# Single-residue edits to a nanobody against a Desulfitobacteriaceae bacteriocin

The site on this Desulfitobacteriaceae bacteriocin posed a mixed chemical problem. Strands bearing acidic and aromatic side chains lay beside a hydrophobic loop, so a binder had to cover nonpolar surface without burying charges unpaired. All structures and outcomes were computed predictions, and none was measured in the laboratory.

Target sequence: MKIRVSKKKTALLTLAMCSLLAFPAASYAETILVHASKSGAGYFISNWMEYKQASYSGSTEKLEYGFNTFLIHEDIAYAYSDGSRHAAKIVNGSGEHYGPWKWANEWSDLEVRHSGNTVNYYSVDWY

Starting nanobody: QVQLVESGGGLVQPGGSLRLSCAASGRLNFEKQRVSLAWFRQAPGQGLEAVATISSTGSTIYYADSVKGRFTISRDNSKNTLYLQMNSLRAEDTAVYYCAAKVINPDFPVYWGQGTLVTVSS

Backbone model:
């Protein structure tokens, strides 16, 4: 079982009027099914694709990830599972990006405009 | 093997509209393969200019500044066809327009169509 990630979000207003207004922390039980990473400008020059696989509770979890240079430089993540719900995720210089939710035996495809010199690629699930 | 065939070019007055189509055939299948698609153009005596591109998911679209707001790229994967809707045409849009396709896998080349001529003349 992959590590679950919970995120807390707090909105702060200006101290003048609403400095103590806090939203309830939003917690998402995001489970990382597969993770790959590239760091360094040299990885974001020419086309490439790589592949990573993991086992998760009897399911095979597949991640194809890469970089496309055809006109627009894009970070790529394609996520597949033969037994779990899943989505592709990319964290690049412009933030977090998510592909569509998919059931087992379907690919979640994510392609986003490249930003930064470090890109993290995931297949994830939520509860 | 792989063919890309453009159509819809012709003569049009400034301010007019045209819709270009690019039909793919052979081993190239927009439903089964992850294919990034683009339109290029080449005006007489000029180099090749990228006009618009659309990613395989359709989520990332680029337009050259010279056409932004006037041209719309789209794709219909079930018909294996790429489109370019060209509105508010100007004389400087006169060019041969080329369809291009790139299978995301790095082992595949860029495939090119043979072009369709668009002439915008007042």
């Amino acid at each position: 079982m992959k590590i679950r990630v919970s995120k807390k979000k707090t909105a702060l207003l200006t101290l003048a009027m609403c400095s103590l207004l806090a939203f309830p922390a939003a917690s998402y039980a995001e489970t990382i099914l597969v993770h790959a990473s590239k760091s360094g400008a040299g990885y974001f020059i020419s086309n490439w694709m790589e592949y990573k696989q993991a086992s998760y509770s009897g399911s095979t979890e597949k991640l194809e990830y890469g970089f496309n240079t055809f006109l627009i430089h894009e970070d790529i993540a394609y996520a597949y599972s033969d037994g779990s719900r899943h989505a592709a995720k990319i964290v690049n210089g412009s933030g977090e990006h998510y592909g569509p939710w998919k059931w087992a035996n379907e690919w979640s495809d994510l392609e986003v405009r490249h930003s930064g010199n470090t890109v993290n690629y995931y297949s994830v699930d939520w509860y | 093997q792989v063919q890309l065939v453009e159509s819809g070019g012709g003569l049009v007055q400034p301010g007019g509209s045209l819709r270009l189509s690019c039909a793919a055939s052979g081993r190239l299948n927009f439903e089964k393969q992850r294919v990034s698609l683009a339109w290029f153009r080449q005006a007489p005596g000029q180099g090749l200019e990228a006009v618009a591109t659309i990613s395989s998911t359709g989520s990332t679209i680029y337009y050259a500044d010279s056409v932004k707001g006037r041209f719309t790229i789209s794709r219909d994967n079930s018909k294996n066809t790429l489109y370019l809707q060209m509105n508010s045409l100007r004389a400087e849009d006169t060019a041969v327009y080329y369809c291009a396709a790139k299978v995301i896998n790095p082992d595949f080349p860029v495939y090119w169509g043979q072009g369709t001529l668009v002439t915008v003349s007042s």

Residues were numbered sequentially along each chain, not by an antibody scheme. Each edit was made on the running best, initially the starting nanobody.

Round 1. With T53I, the binder was predicted to rank alongside the running best. In CDR2, threonine and isoleucine both lay against target Leu71 and Ile72. The more hydrophobic side chain reached no new partner, binder Ser55 lost its hydrogen bond to target Glu111, and the edit was not kept.

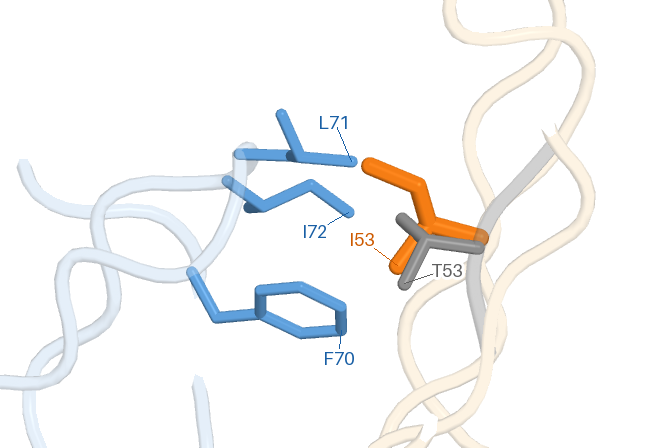
T53I beside target Phe70, Leu71 and Ile72, with the old side chain gray, the new one orange and target residues blue. Only one of the repeated predictions is pictured each time, with dashes for its possible hydrogen bonds; the discussion ignores those that don't recur across predictions.

Round 2. Once R34I was made, the binder was expected to bind far worse. Arg34 in CDR1 had formed salt bridges with target Glu64 and Asp109 while resting against Tyr78. Isoleucine offered those carboxylates no charge, which may explain why the variant could not be placed reliably on the target.

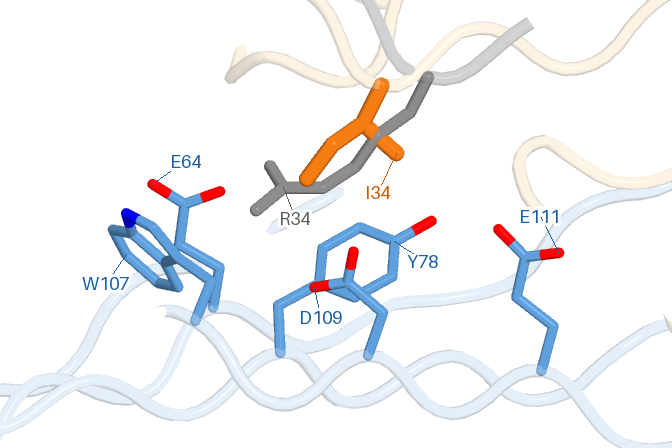
R34I near target Glu64, Tyr78 and Asp109.

Round 3. For predicted binding, A100W was detrimental. Ala100 in CDR3 had only grazed target Phe70, whereas tryptophan contacted both Phe70 and Leu71. However, binder Ser36 and Ala38 lost target Phe70, and binder Thr53 lost target Ile72, suggesting that the indole crowded the hydrophobic loop out of position.

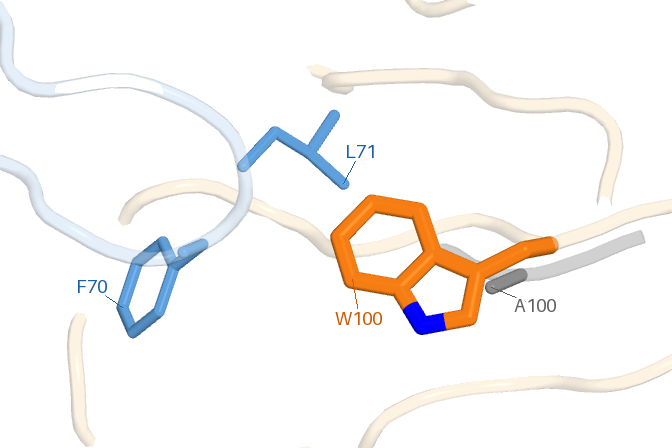
A100W with target Phe70 and Leu71.

Round 4. The T60N variant looked like a far better binder in the model and became the running best. In CDR2, asparagine kept threonine's hydrogen bonds to target Glu74 and the Glu111 backbone but gave up its packing against Ile72 and Glu74. Neighbouring binder Ile61 gained a backbone hydrogen bond to target Arg113. The unbranched residue may have let this segment settle more favorably, although the contacts only partly explained so large a gain.

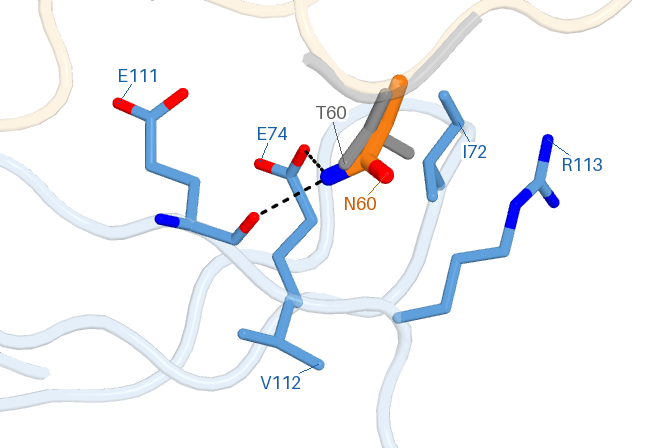
T60N among target Ile72, Glu74, Glu111 and Arg113.

Round 5. Per the model, binding after S56D moved sharply downward. Ser56 in CDR2 had made both backbone and side-chain hydrogen bonds to target Glu111. The aspartate variant had no dependable binding geometry, plausibly because a hydroxyl donor had become a carboxylate facing another carboxylate.

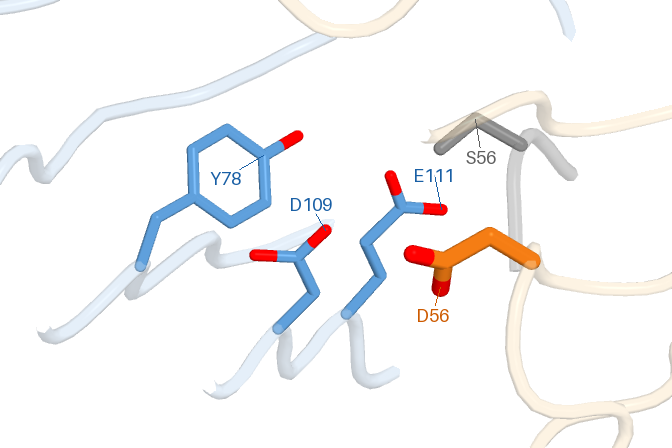
S56D near target Tyr78, Asp109 and Glu111.

Round 6. With P106F, the binder was predicted to rank below the running best. Pro106 in CDR3 had rested on target Asn47, Trp48 and Met49, but phenylalanine made no lasting contact. Proline's compact, rigid ring probably helped shape the loop to this surface.

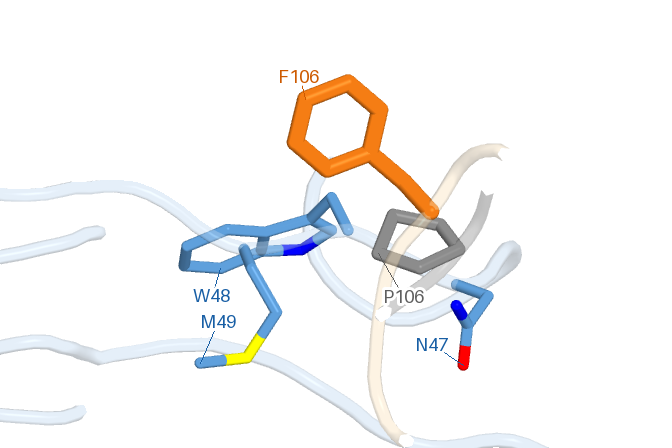
P106F beside target Asn47, Trp48 and Met49.

Round 7. After T57Y, the binder was expected to bind much more weakly. Thr57 in CDR2 had packed against target Asp109 and Glu111, hydrogen-bonding to the latter through both backbone and side chain. Tyrosine retained only the Asp109 contact, presumably because its ring carried the hydroxyl too far out.

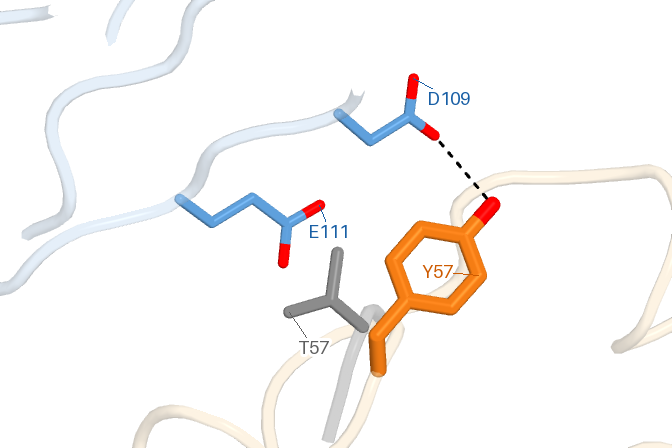
T57Y with target Asp109 and Glu111.

Round 8. For modelled binding, R34T was strongly detrimental. Threonine still touched target Tyr78 but formed neither salt bridge, and binder Ser56 and Asn60 each lost a hydrogen bond to target Glu111. New packing elsewhere did not compensate, so a short, neutral polar group appeared to be no substitute for arginine.

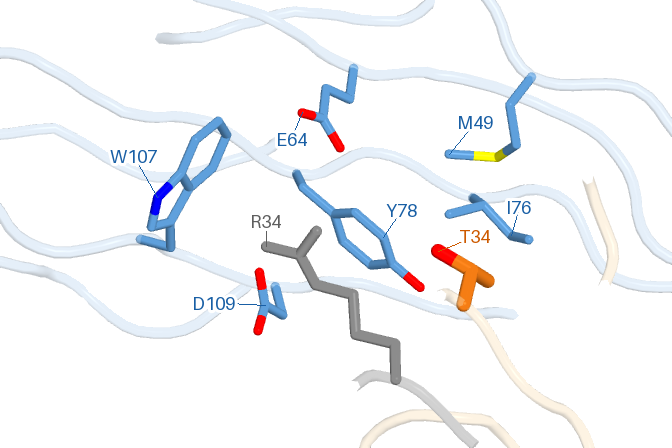
R34T near target Glu64, Tyr78 and Asp109.

Round 9. The N60H variant looked like a far worse binder in the prediction. Histidine kept the bond to the target's Glu111 backbone and touched Val112, but lost Glu74. Binder Thr57 and Ser59 also lost hydrogen bonds to target Glu111, suggesting that the larger ring disturbed the surrounding CDR2 network.

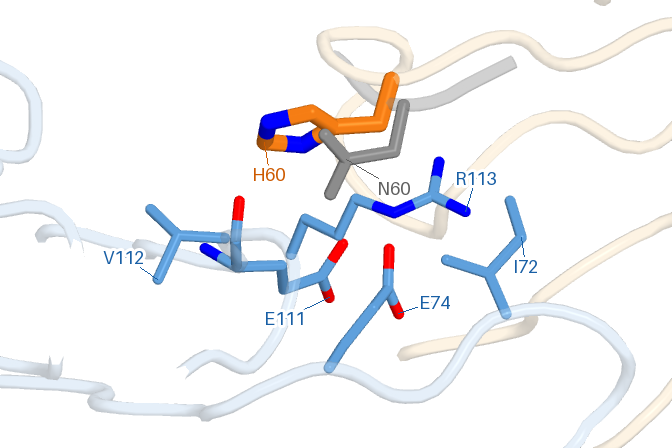
N60H among target Glu74, Glu111 and Val112.

Round 10. Computed binding after R34K moved downward. Lysine preserved the contact with target Tyr78 and the salt bridge to Asp109, but not the bridge to Glu64. The penalty was milder than with isoleucine or threonine, implying that positive charge helped and that arginine's broad guanidinium group was better able to span both acids.

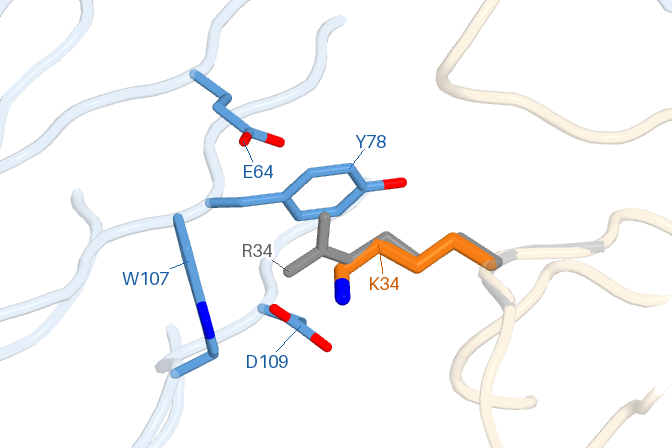
R34K with target Glu64, Tyr78 and Asp109.

Round 11. With V35I, the binder was predicted to rank level with the running best, and the edit was not kept. Neither side chain at this CDR1 position engaged the target consistently. Binder Ser56 lost a hydrogen bond to target Glu111 without evident cost.

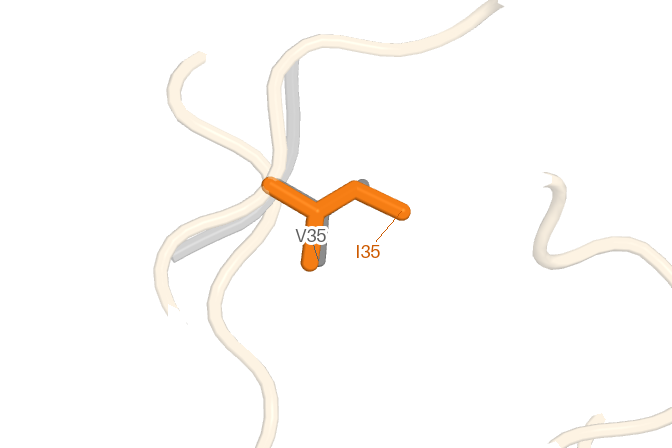
V35I, with no target residue close enough to be drawn.

Round 12. Once N60S was made, the binder was expected to bind far worse. Serine held the hydrogen bond to target Glu74 but lost the one to the Glu111 backbone. Bonds from binder Thr57 to target Glu111 and from binder Ile61 to target Arg113 also disappeared. Serine was probably too short to reach both of asparagine's partners.

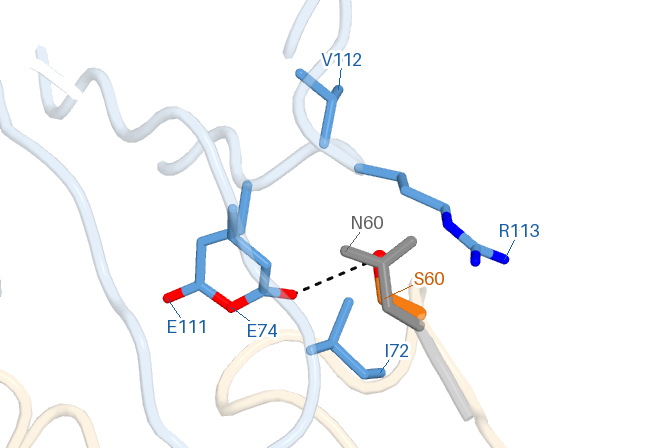
N60S near target Glu74, Glu111 and Arg113.

Round 13. For predicted binding, S55R was detrimental. Ser55 in CDR2 had hydrogen-bonded to target Glu111. Arginine instead formed a salt bridge with target Glu74 and bonded to the backbone of Phe70 and Ile72, while binder Thr57 lost its hydrogen bonds to target Glu111. The new ion pair apparently did not repay that disruption.

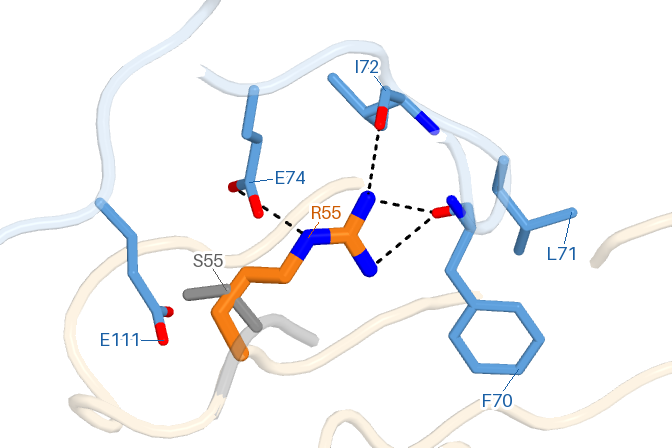
S55R among target Phe70, Ile72, Glu74 and Glu111.

Round 14. The K102E variant looked like a better binder in the model and became the running best, carrying T60N with it. Lys102 in CDR3 had only packed against target Phe70. Glutamate kept that contact and added hydrogen bonds to target Asn47 and Asn68, whose amides can donate to a carboxylate. Binder Ile104 shifted from target Met49 and Asn68 to Tyr78, and binder Phe108 gained target Asn47 and Trp48. Both the bonds and the repacking may have contributed.

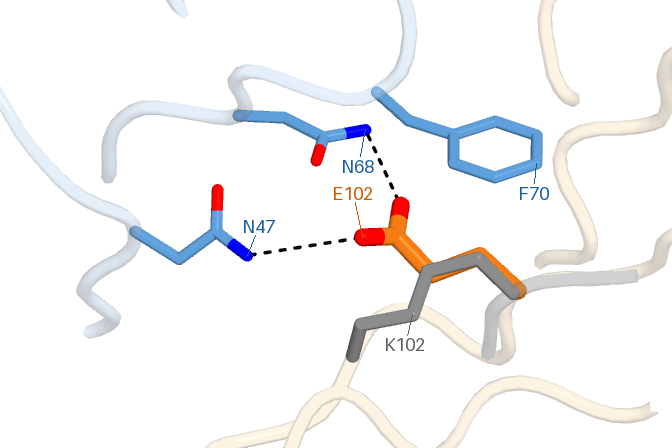
K102E beside target Asn47, Asn68 and Phe70.

Round 15. Per the model, binding after R34I, now on the updated running best, moved steeply downward. Without arginine's salt bridges to target Glu64 and Asp109, the binder again found no reliable placement. The CDR3 change seemingly had not relieved the dependence on this charge.

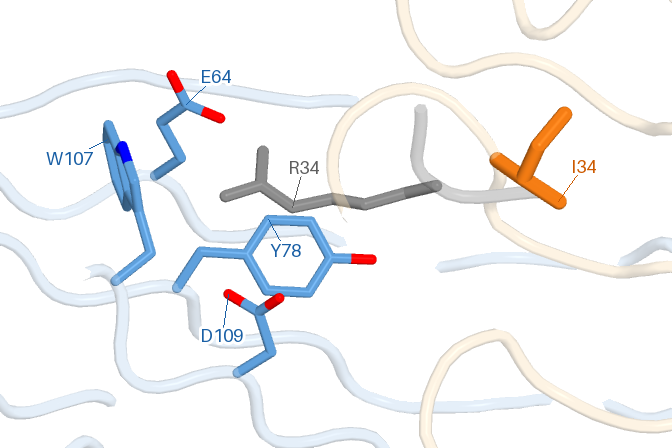
R34I with target Glu64, Tyr78, Trp107 and Asp109.

Round 16. With I104F, the binder was predicted to rank far below the running best. Ile104 in CDR3 had touched target Tyr78, and phenylalanine additionally reached Met49, Phe67, Asn68 and Ile76. Binder Phe108, however, lost target Asn47, Trp48 and Met49, as though the two rings competed for neighbouring space.

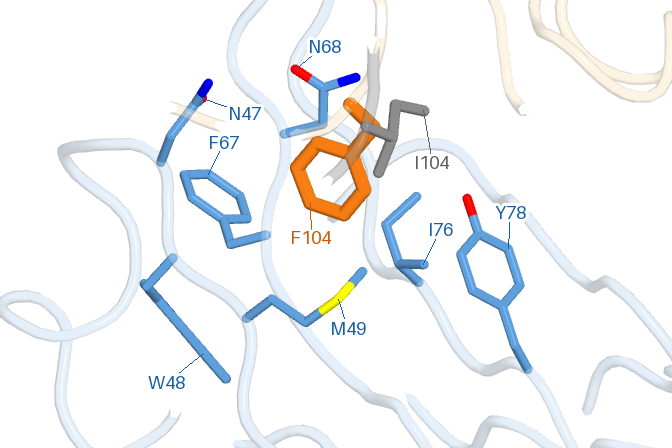
I104F among target Met49, Phe67, Asn68, Ile76 and Tyr78.

Round 17. After F108Q, the binder was expected to bind much more weakly. Phe108 in CDR3 had covered target Asn47, Trp48, Met49 and Asn68. Glutamine held no stable contact, and binder Ile104 left target Tyr78. A flexible amide was probably a poor replacement for a flat hydrophobic ring on this patch.

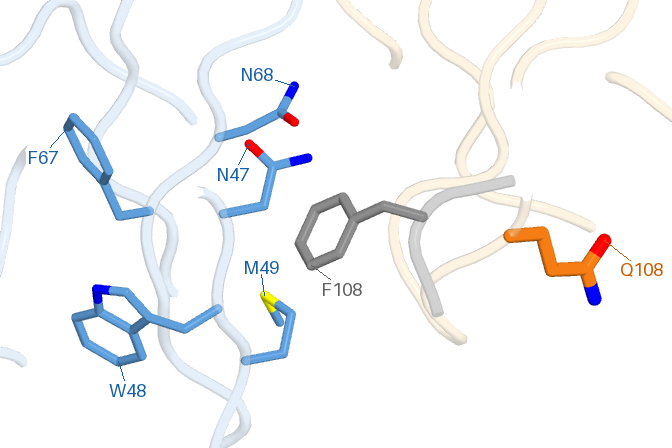
F108Q near target Asn47, Trp48, Met49 and Asn68.

Round 18. For computed binding, I104H was strongly detrimental. Histidine replaced isoleucine's packing against target Tyr78 with a hydrogen bond and touched Asn68 and Ile76. Binder Phe108 lost the same contacts as with I104F, suggesting that a ring here dislodged it regardless of polarity.

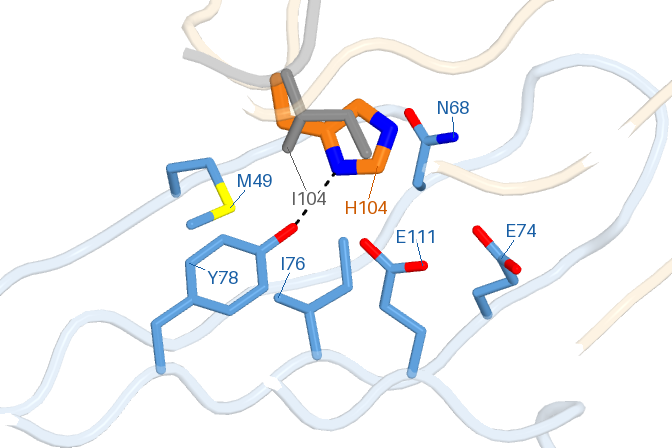
I104H beside target Asn68, Ile76 and Tyr78.

The best design overall was T60N+K102E, which had a confidently modelled interface and was predicted to bind far better than the start.

Final sequence: QVQLVESGGGLVQPGGSLRLSCAASGRLNFEKQRVSLAWFRQAPGQGLEAVATISSTGSNIYYADSVKGRFTISRDNSKNTLYLQMNSLRAEDTAVYYCAAEVINPDFPVYWGQGTLVTVSS

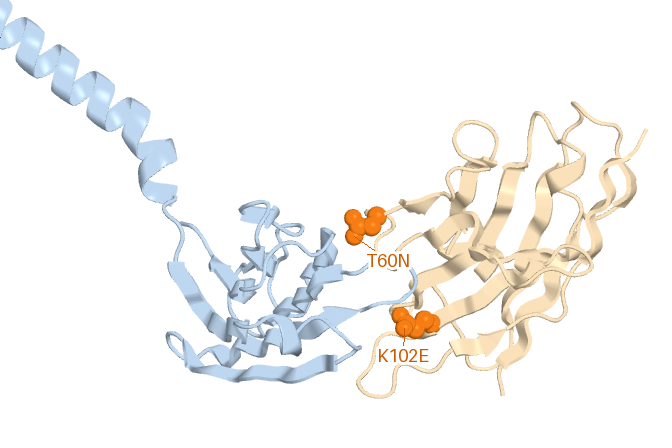
The whole final complex, with the target pale blue, the binder pale orange and the T60N+K102E side chains as orange spheres.

Against the target's acidic strands, the predictions favored binder Arg34 bridging target Glu64 and Asp109. They also favored small hydroxyl residues at binder positions 56 and 57 facing target Glu111, and binder Asn60 linking target Glu74 to the Glu111 backbone. In CDR3, they favored Glu102 for the target's Asn47 and Asn68, aliphatic Ile104 against target Tyr78, and aromatic Phe108 over target Trp48 and Met49. The target's Phe70, Leu71 and Ile72 were accommodated by a binder surface that included Ser36, Ala38, Phe40, Ala50, Thr53, Tyr62 and Val110, with Ala100 left small.

The changes to avoid were replacement of binder Arg34, an acid at position 56, bulky side chains at 55, 57 or 100, a ring at 104, phenylalanine at 106 and loss of the ring at 108. Larger side chains that gained contacts at their neighbours' expense repeatedly lowered predicted binding.